# Mutating a minibinder against a cyclic nucleotide-binding domain protein

The target is a cyclic nucleotide-binding domain-containing protein from a Planctomycetaceae bacterium: MEASSIQAALGRLAFAEEFSPDQLARLAELTARVQWEAGDVVFREGEVGIELYVVEEGRVDLVVSVPGRGTVRLQAVGPGEIFGWSSVYYMRPKTASALVVEPTRALALNGVMLRALCDSDFQLGYVITRRLLRVASERLKATRLQMLDLLSSRPDAHADGPKT

The starting design is an 82-residue minibinder: MKIDKELLDLVEEVMDAAEEFIDAEGKSKTKQTPRQPAKLLLLILVEEALIYRIKNPDEKFSKIIKKIKRAIKNQMKDFLKR

Predicted structure:
């Protein structure tokens, strides 16, 4: 019952567009629902976690602390979008903190089990990795734009960068 | 500024390479799938370096660039060994 509901939620996301019902069921077995309120912090810079998240509703901002400038937003993460994946796949420390900015519901996927599933199901692994490559490329674009903004803004600038 | 351009140029090259692969079609069943995790790791490492630069604006840029290039080269070497 709970797994069936999670499977349906996974099937509605563009993330899972190319998956069969059996593949969605296996993904649902490594997935749980989570909820956060505005002001919650899902993870902080430097933490190592094992979960990847897909936002169903709400918004999470990825932020970094920059000496002399305070908190800088790298990216806004909204419905259907993925975050938290980099430390999961390769066990690398989080490069940003995830700040919940409005009430948010998300799906939390166990990254260790996801990696194992990708290794055992070649087609599923290709689809997942291709999707994560796109997510990573978009994250890198956003981070590059933030670097450009910071380099053009001197330390005496007081406003946060443009809302993205 | 000259050093920041080198980092941004590297980021652009890595993004272009990744996007070329992402846009490729008809490759979902090839044995090249194991190489995709290596490409994903490369994007992760480049972003880590970029965020490091953002957080360390006074750090000597040439050292940052050298560390990034070495890390990318080592990951590509490990990938090719497989």
């Amino acid at each position: 019952m709970e797994a069936s509901s999670i499977q349906a939620a996974l099937g509605r996301l563009a993330f899972a567009e190319e998956f069969s019902p059996d593949q969605l069921a296996r993904l649902a077995e490594l997935t749980a629902r989570v909820q956060w309120e505005a002001g919650d912090v899902v993870f902080r810079e430097g933490e190592v976690g094992i979960e990847l998240y897909v936002v169903e509703e709400g918004r999470v901002d990825l932020v970094v602390s920059v000496p002399g400038r305070g908190t800088v937003r790298l990216q806004a993460v909204g419905p259907g979008e993925i975050f938290g994946w980099s430390s999961v796949y390769y066990m690398r420390p989080k490069t940003a903190s995830a700040l919940v900015v409005e009430p948010t519901r998300a799906l939390a996927l166990n990254g260790v089990m996801l990696r194992a599933l990708c290794d055992s199901d070649f087609q599923l692994g290709y689809v997942i990795t291709r999707r994560l490559l796109r997510v990573a490329s978009e994250r890198l674009k956003a981070t590059r734009l933030q670097m450009l903004d910071l380099l053009s803004s001197r330390p005496d600038a007081h406003a946060d960068g443009p809302k993205t | 500024m000259k050093i920041d351009k080198e980092l941004l140029d590297l980021v652009e090259e890595v993004m272009d390479a990744a996007e070329e692969f992402i846009d490729a079609e008809g490759k979902s069943k090839t044995k090249q799938t194991p190489r995709q995790p290596a490409k994903l790791l490369l994007l992760i490492l480049v972003e880590e370096a970029l965020i490091y630069r953002i957080k360390n604006p006074d750090e000597k840029f040439s050292k940052i660039i050298k560390k990034i290039k070495r890390a990318i080269k080592n990951q590509m070497k490990d990938f090719l060994k497989r």

Two binder helices lie against a helical stretch of the target, where nonpolar Leu133, Leu140 and Met147 sit among basic Arg139 and Arg144. The binder's second helix also reaches the target's Trp85, Tyr89, Arg92 and Glu45. All structures and binding effects here are computed, and none has been measured.

Each round mutates the best binder so far, called the template.

1. The variant with Glu12 to Ser and Leu45 to Ala keeps its predicted affinity. In the first helix, serine gives up a salt bridge to target Arg144, and in the second, alanine falls short of target Arg92. Neither contact seems essential, but the template stays as it is.

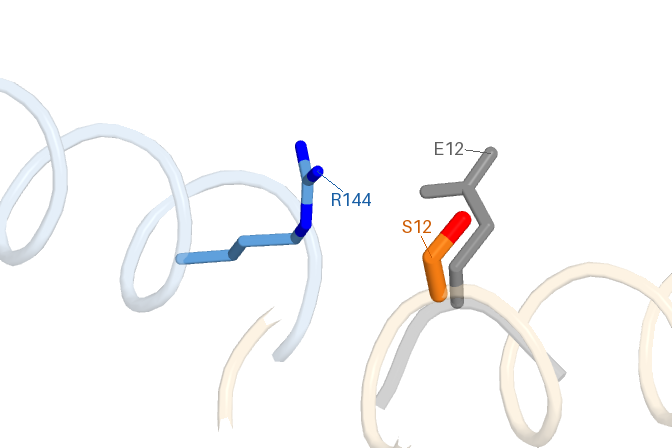
Glu12 to Ser beside target Arg144, with the old side chain gray, the new one orange and the target blue. Throughout, dashed lines are the polar contacts of just the one model drawn; the text counts only contacts that most of the models share.

2. Glu47 to Asp is a predicted gain for binding. This second-helix residue keeps its hydrogen bond to target Thr143 and its contact with Leu140, and now forms a salt bridge with Arg139. The charge is unchanged, so the shorter side chain probably positions it better. This becomes the template.

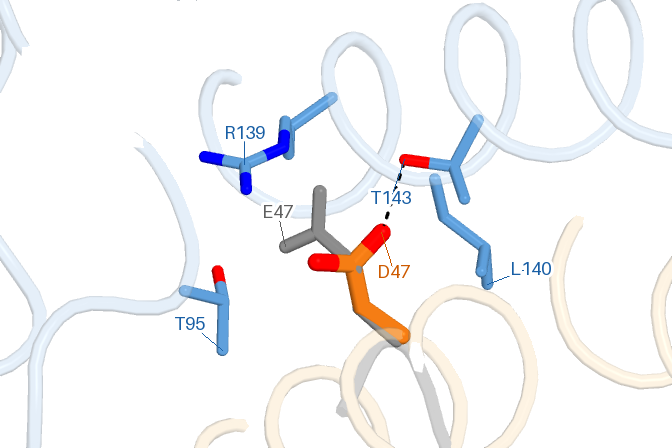
Glu47 to Asp with target Arg139, Leu140 and Thr143.

3. With Asp4 to Ser and Pro37 to Trp applied, binding is expected to hold steady. Ser4, in the first helix, touches target Leu151. In the second, the large tryptophan ring reaches target Val88, Arg115, Cys118 and Thr129 and hydrogen-bonds to Asp119, while a backbone hydrogen bond shifts from target Tyr90 to Tyr89. The wider footprint brings no clear benefit, and neither mutation is kept.

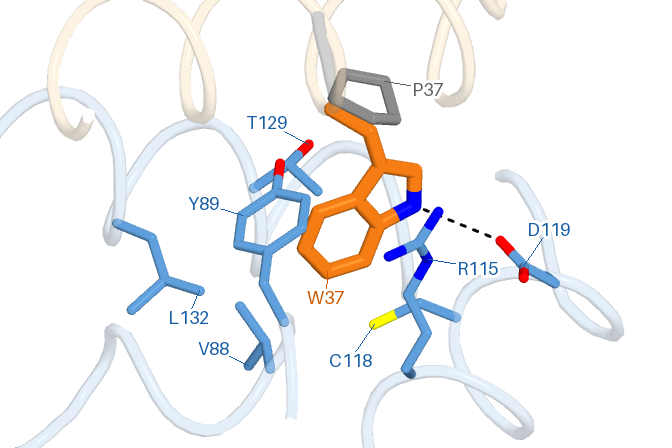
Pro37 to Trp among target Val88, Tyr89, Arg115, Cys118 and Asp119.

4. For Asp23 to Asn with Ser28 to Asn, the computation gives tighter binding. Binder position 23, in the first helix, has no stable target contact before or after, and loop position 28 loses only a glancing touch with target Tyr126. The contacts do not explain the gain. Both mutations enter the template.

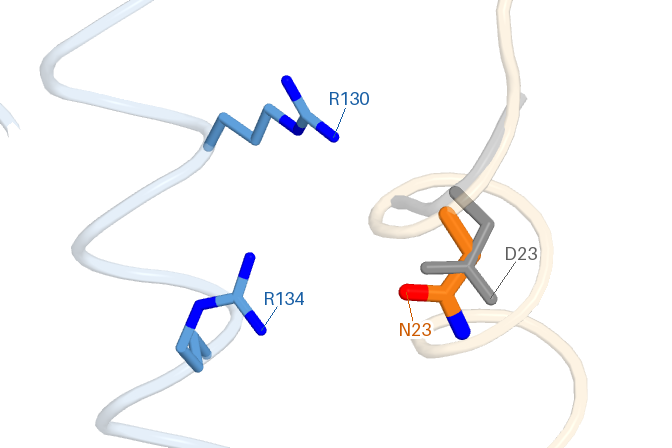
Asp23 to Asn with target Arg130 and Arg134.

5. After Glu48 to Lys and Ile51 to Pro, predicted binding deteriorates sharply, and the binder can no longer be placed reliably. In the template, Glu48 pairs with target Arg92, and Ile51 nestles among target Val64, Leu74, Thr95 and Thr143. Lysine would bring like charges together, and proline could disrupt the second helix. Either might be responsible, and both are dropped.

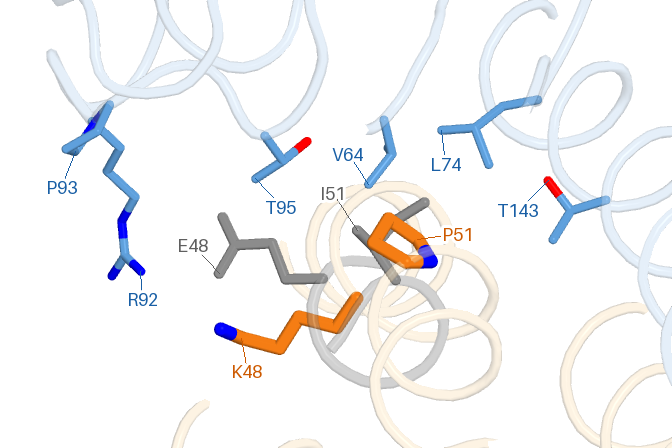
Glu48 to Lys and Ile51 to Pro with target Val64, Leu74, Arg92 and Thr95.

6. The variant with Pro37 to Trp alone is modelled as binding no differently from the template. Tryptophan again trades proline's backbone bond to target Tyr90 for one to Tyr89, bonds to Asp119 and covers the patch around Val88 and Cys118. More contact need not mean a better design, and the template keeps its proline.

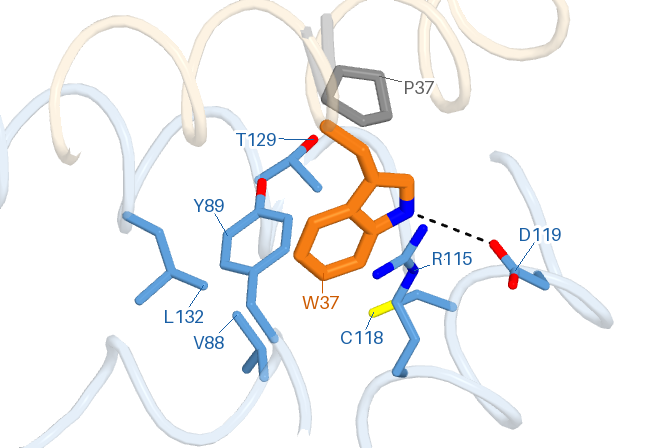
Pro37 to Trp with target Val88, Tyr89, Asp119, Thr129 and Leu132.

7. The Leu40 to Ile variant retains its computed affinity. This second-helix position stays against target Leu133 while exchanging Trp85 and Leu132 for Tyr89. The nonpolar surface there appears to accept either shape, and leucine stays.

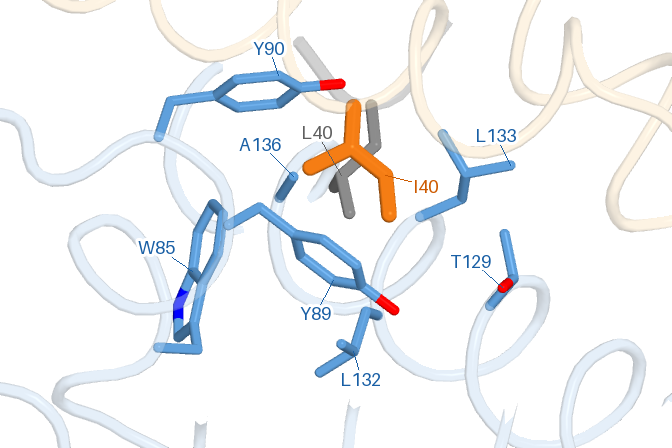
Leu40 to Ile with target Trp85, Tyr89, Leu132 and Leu133.

8. Together, Ile3 to Gln, Pro37 to Trp, Leu43 to Val and Glu48 to Asp are a gain for predicted binding. Gln3 makes no lasting target contact, and Trp37 occupies the same patch as before. Along the second helix, Val43 keeps target Leu133 and Ala136 and adds Leu140, while Asp48 keeps the salt bridge to target Arg92 but leaves Thr95. Since Trp37 alone is neutral on this template, the gain seems to need at least one of its companions. All four are carried forward.

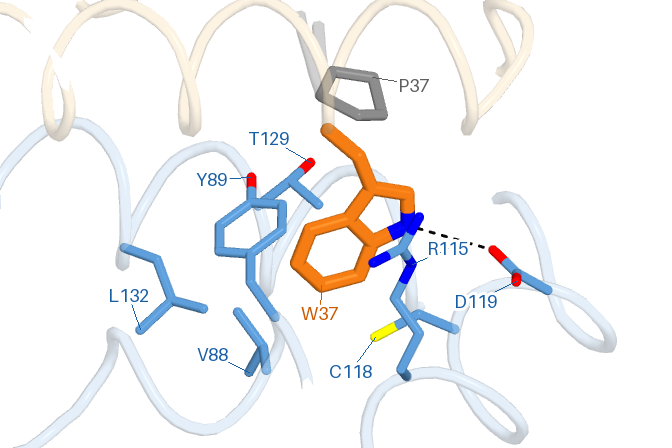
Pro37 to Trp with target Tyr89, Arg115, Cys118, Asp119 and Leu132.

9. With Met1 to Tyr, Lys29 to Val, Trp37 to His and Leu40 to Phe applied, expected binding is greatly reduced. Binder position 1 remains peripheral, and Val29 still meets target Tyr126. His37 touches only target Tyr89, losing tryptophan's hydrogen bonds, while Phe40 adds target Trp85 and Ala136. The binder's Leu41 and Ile44 both lose hold of target Tyr89, so the new rings may seat the second helix less well. No single cause is isolated, and the set is discarded.

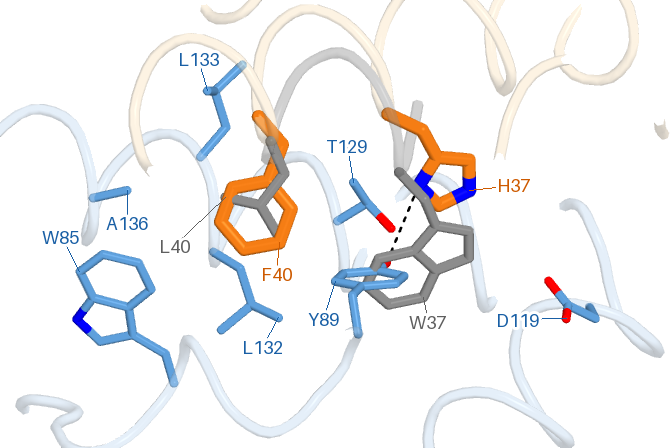
Trp37 to His and Leu40 to Phe with target Trp85, Tyr89, Asp119 and Leu133.

10. For Met15 to Thr with Lys29 to Phe, computed binding is essentially unaltered. In the first helix, the shorter threonine keeps target Lys141 but loses Leu140 and Arg144. In the loop, phenylalanine adds target Phe122 and Gln123 to the existing Tyr126 contact. A loss and a gain may cancel, or both may matter little. The template is unchanged.

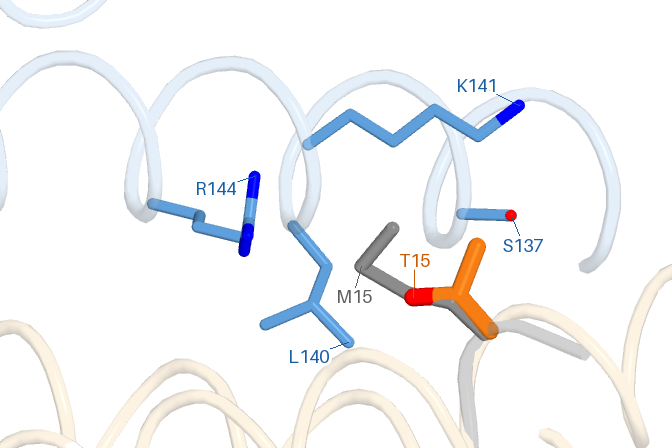
Met15 to Thr with target Leu140, Lys141 and Arg144.

11. After Glu12 to Asp and Lys55 to Arg, modelled binding worsens. Asp12 still pairs with target Arg144, and Arg55, late in the second helix, preserves the salt bridge to target Glu45 and the hydrogen bond to Ser65's backbone. Nearby, however, binder Met15 loses target Arg144, and binder Pro57 loses its packing against target Arg154. Side-chain length may matter even when charge is conserved. Neither mutation is adopted.

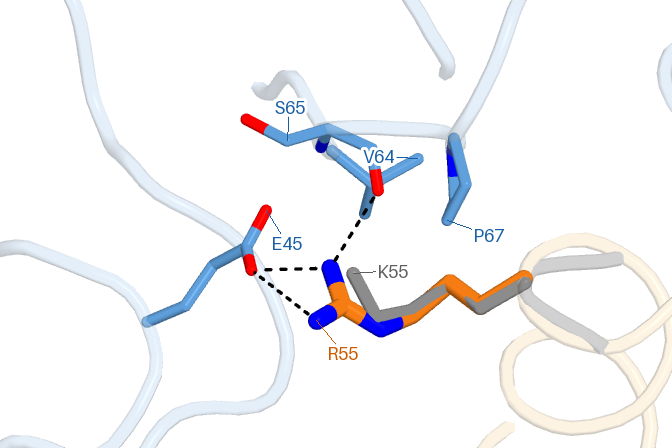
Lys55 to Arg with target Glu45, Val64, Ser65 and Pro67.

12. The variant with Lys29 to Gly and Ile44 to Glu is predicted to be a weaker binder than the template. Glycine only grazes target Tyr126 and may loosen the loop. Glu44, in the second helix, keeps target Trp85 and swaps Tyr89 for Ser86, bringing a charge to an aromatic surface that probably suits isoleucine better. Both are left behind.

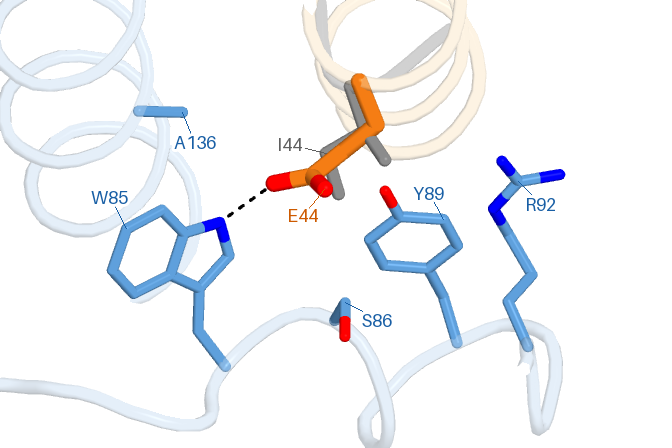
Ile44 to Glu with target Trp85, Ser86 and Tyr89.

13. The variant with Lys55 to His and Pro57 to Glu loses much of its predicted affinity, and no trustworthy bound arrangement emerges. Histidine is shorter than lysine and mostly uncharged, so it probably cannot maintain the links to target Glu45 and Ser65. Glutamate replaces a rigid loop residue that rests against target Arg154. Either could contribute, and the template stands.

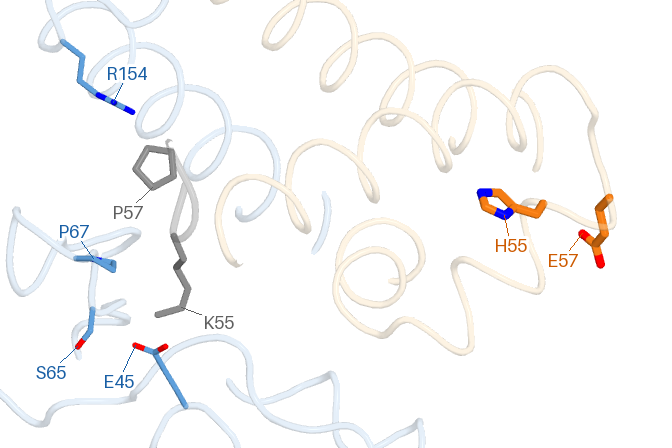
Lys55 to His and Pro57 to Glu, laid onto the earlier design's pose, with target Glu45, Ser65 and Arg154.

14. Asn28 to Pro with Lys60 to Asn is a computed gain for binding. Both are loop positions with no stable target contact in the template. Pro28 now leans against target Tyr126, while Asn60 stays out of contact. Proline sits well on aromatic rings and may stiffen the loop, although its effect is not tested separately. The pair joins the template.

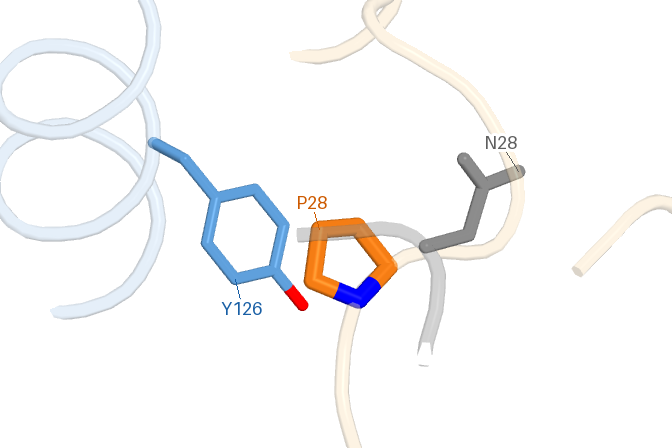
Asn28 to Pro beside target Tyr126.

15. With Thr33 to Ile and Gln36 to Ile applied, binding is predicted to strengthen. Early in the second helix, Thr33 only skims the target, whereas Ile33 settles against target Phe122, Gly125 and Tyr126. Ile36 keeps glutamine's contacts with target Tyr126 and Thr129 and adds Arg130 and Leu133. Nonpolar side chains plausibly match this aromatic and aliphatic surface better than polar ones. Both are kept.

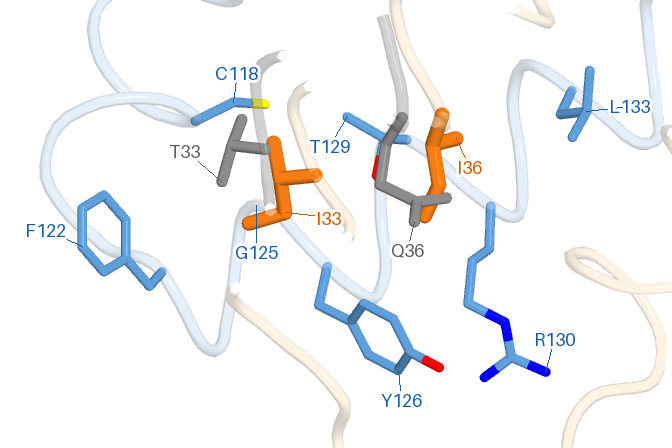
Thr33 to Ile and Gln36 to Ile with target Phe122, Tyr126, Arg130 and Leu133.

16. For Asp47 to Tyr with Lys55 to Asn, the computation gives far weaker binding. Tyr47 reaches target Trp85 but forfeits the salt bridge to Arg139 and the hydrogen bond to Thr143. Asn55 touches target Val64 and loses the bonds to Glu45 and Ser65. Removing charge pairs at both sites is the likely cost, though their shares are unknown. The template is retained.

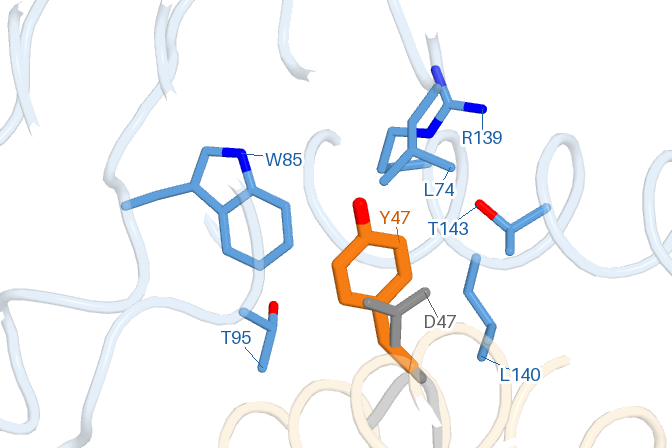
Asp47 to Tyr with target Trp85, Arg139, Leu140 and Thr143.

The best design overall comes from round 15 and is predicted to bind far better than the start. It carries Gln3, Asn23, Pro28, Ile33, Ile36, Trp37, Val43, Asp47, Asp48 and Asn60: MKQDKELLDLVEEVMDAAEEFINAEGKPKTKQIPRIWAKLLLVILVDDALIYRIKNPDENFSKIIKKIKRAIKNQMKDFLKR

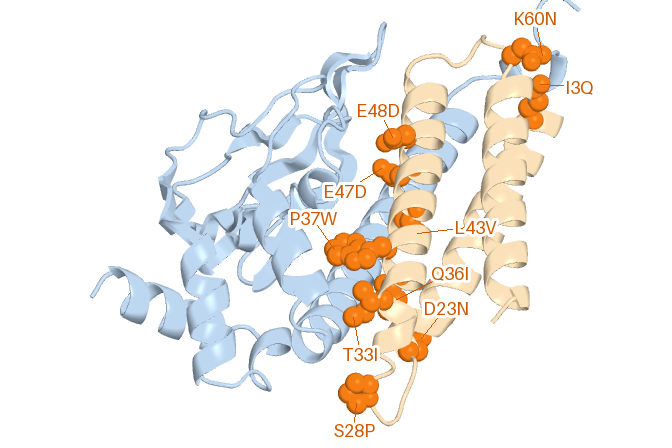
The final complex, with the target pale blue, the binder pale orange and side chains that differ from the start as orange spheres.

Against this target, the predictions favor a long nonpolar face supported by well-placed charges. The binder's Leu8, Val11, Met15, Val43, Leu50 and Ile54 cover the target helix around Leu140 and Met147, while binder Leu40 and Ile44 meet the region around target Tyr89. The favored designs extend this face toward target Phe122 and Tyr126, with proline at binder position 28 and isoleucines at 33 and 36. Binder Trp37 fits a broad patch but offers no predicted gain alone.

Among the binder's charges, the clearest preference is aspartate at 47, facing target Arg139 and Thr143. The predictions also favor an acid at 48 for target Arg92 and lysine at 55 for target Glu45. Every variant replacing that lysine fares worse, though each carries a second mutation.

The changes to avoid are inferred from such combinations: a positive charge at binder position 48, proline within the helix at 51, a charge at 44, tyrosine at 47, and histidine at 37 together with phenylalanine at 40.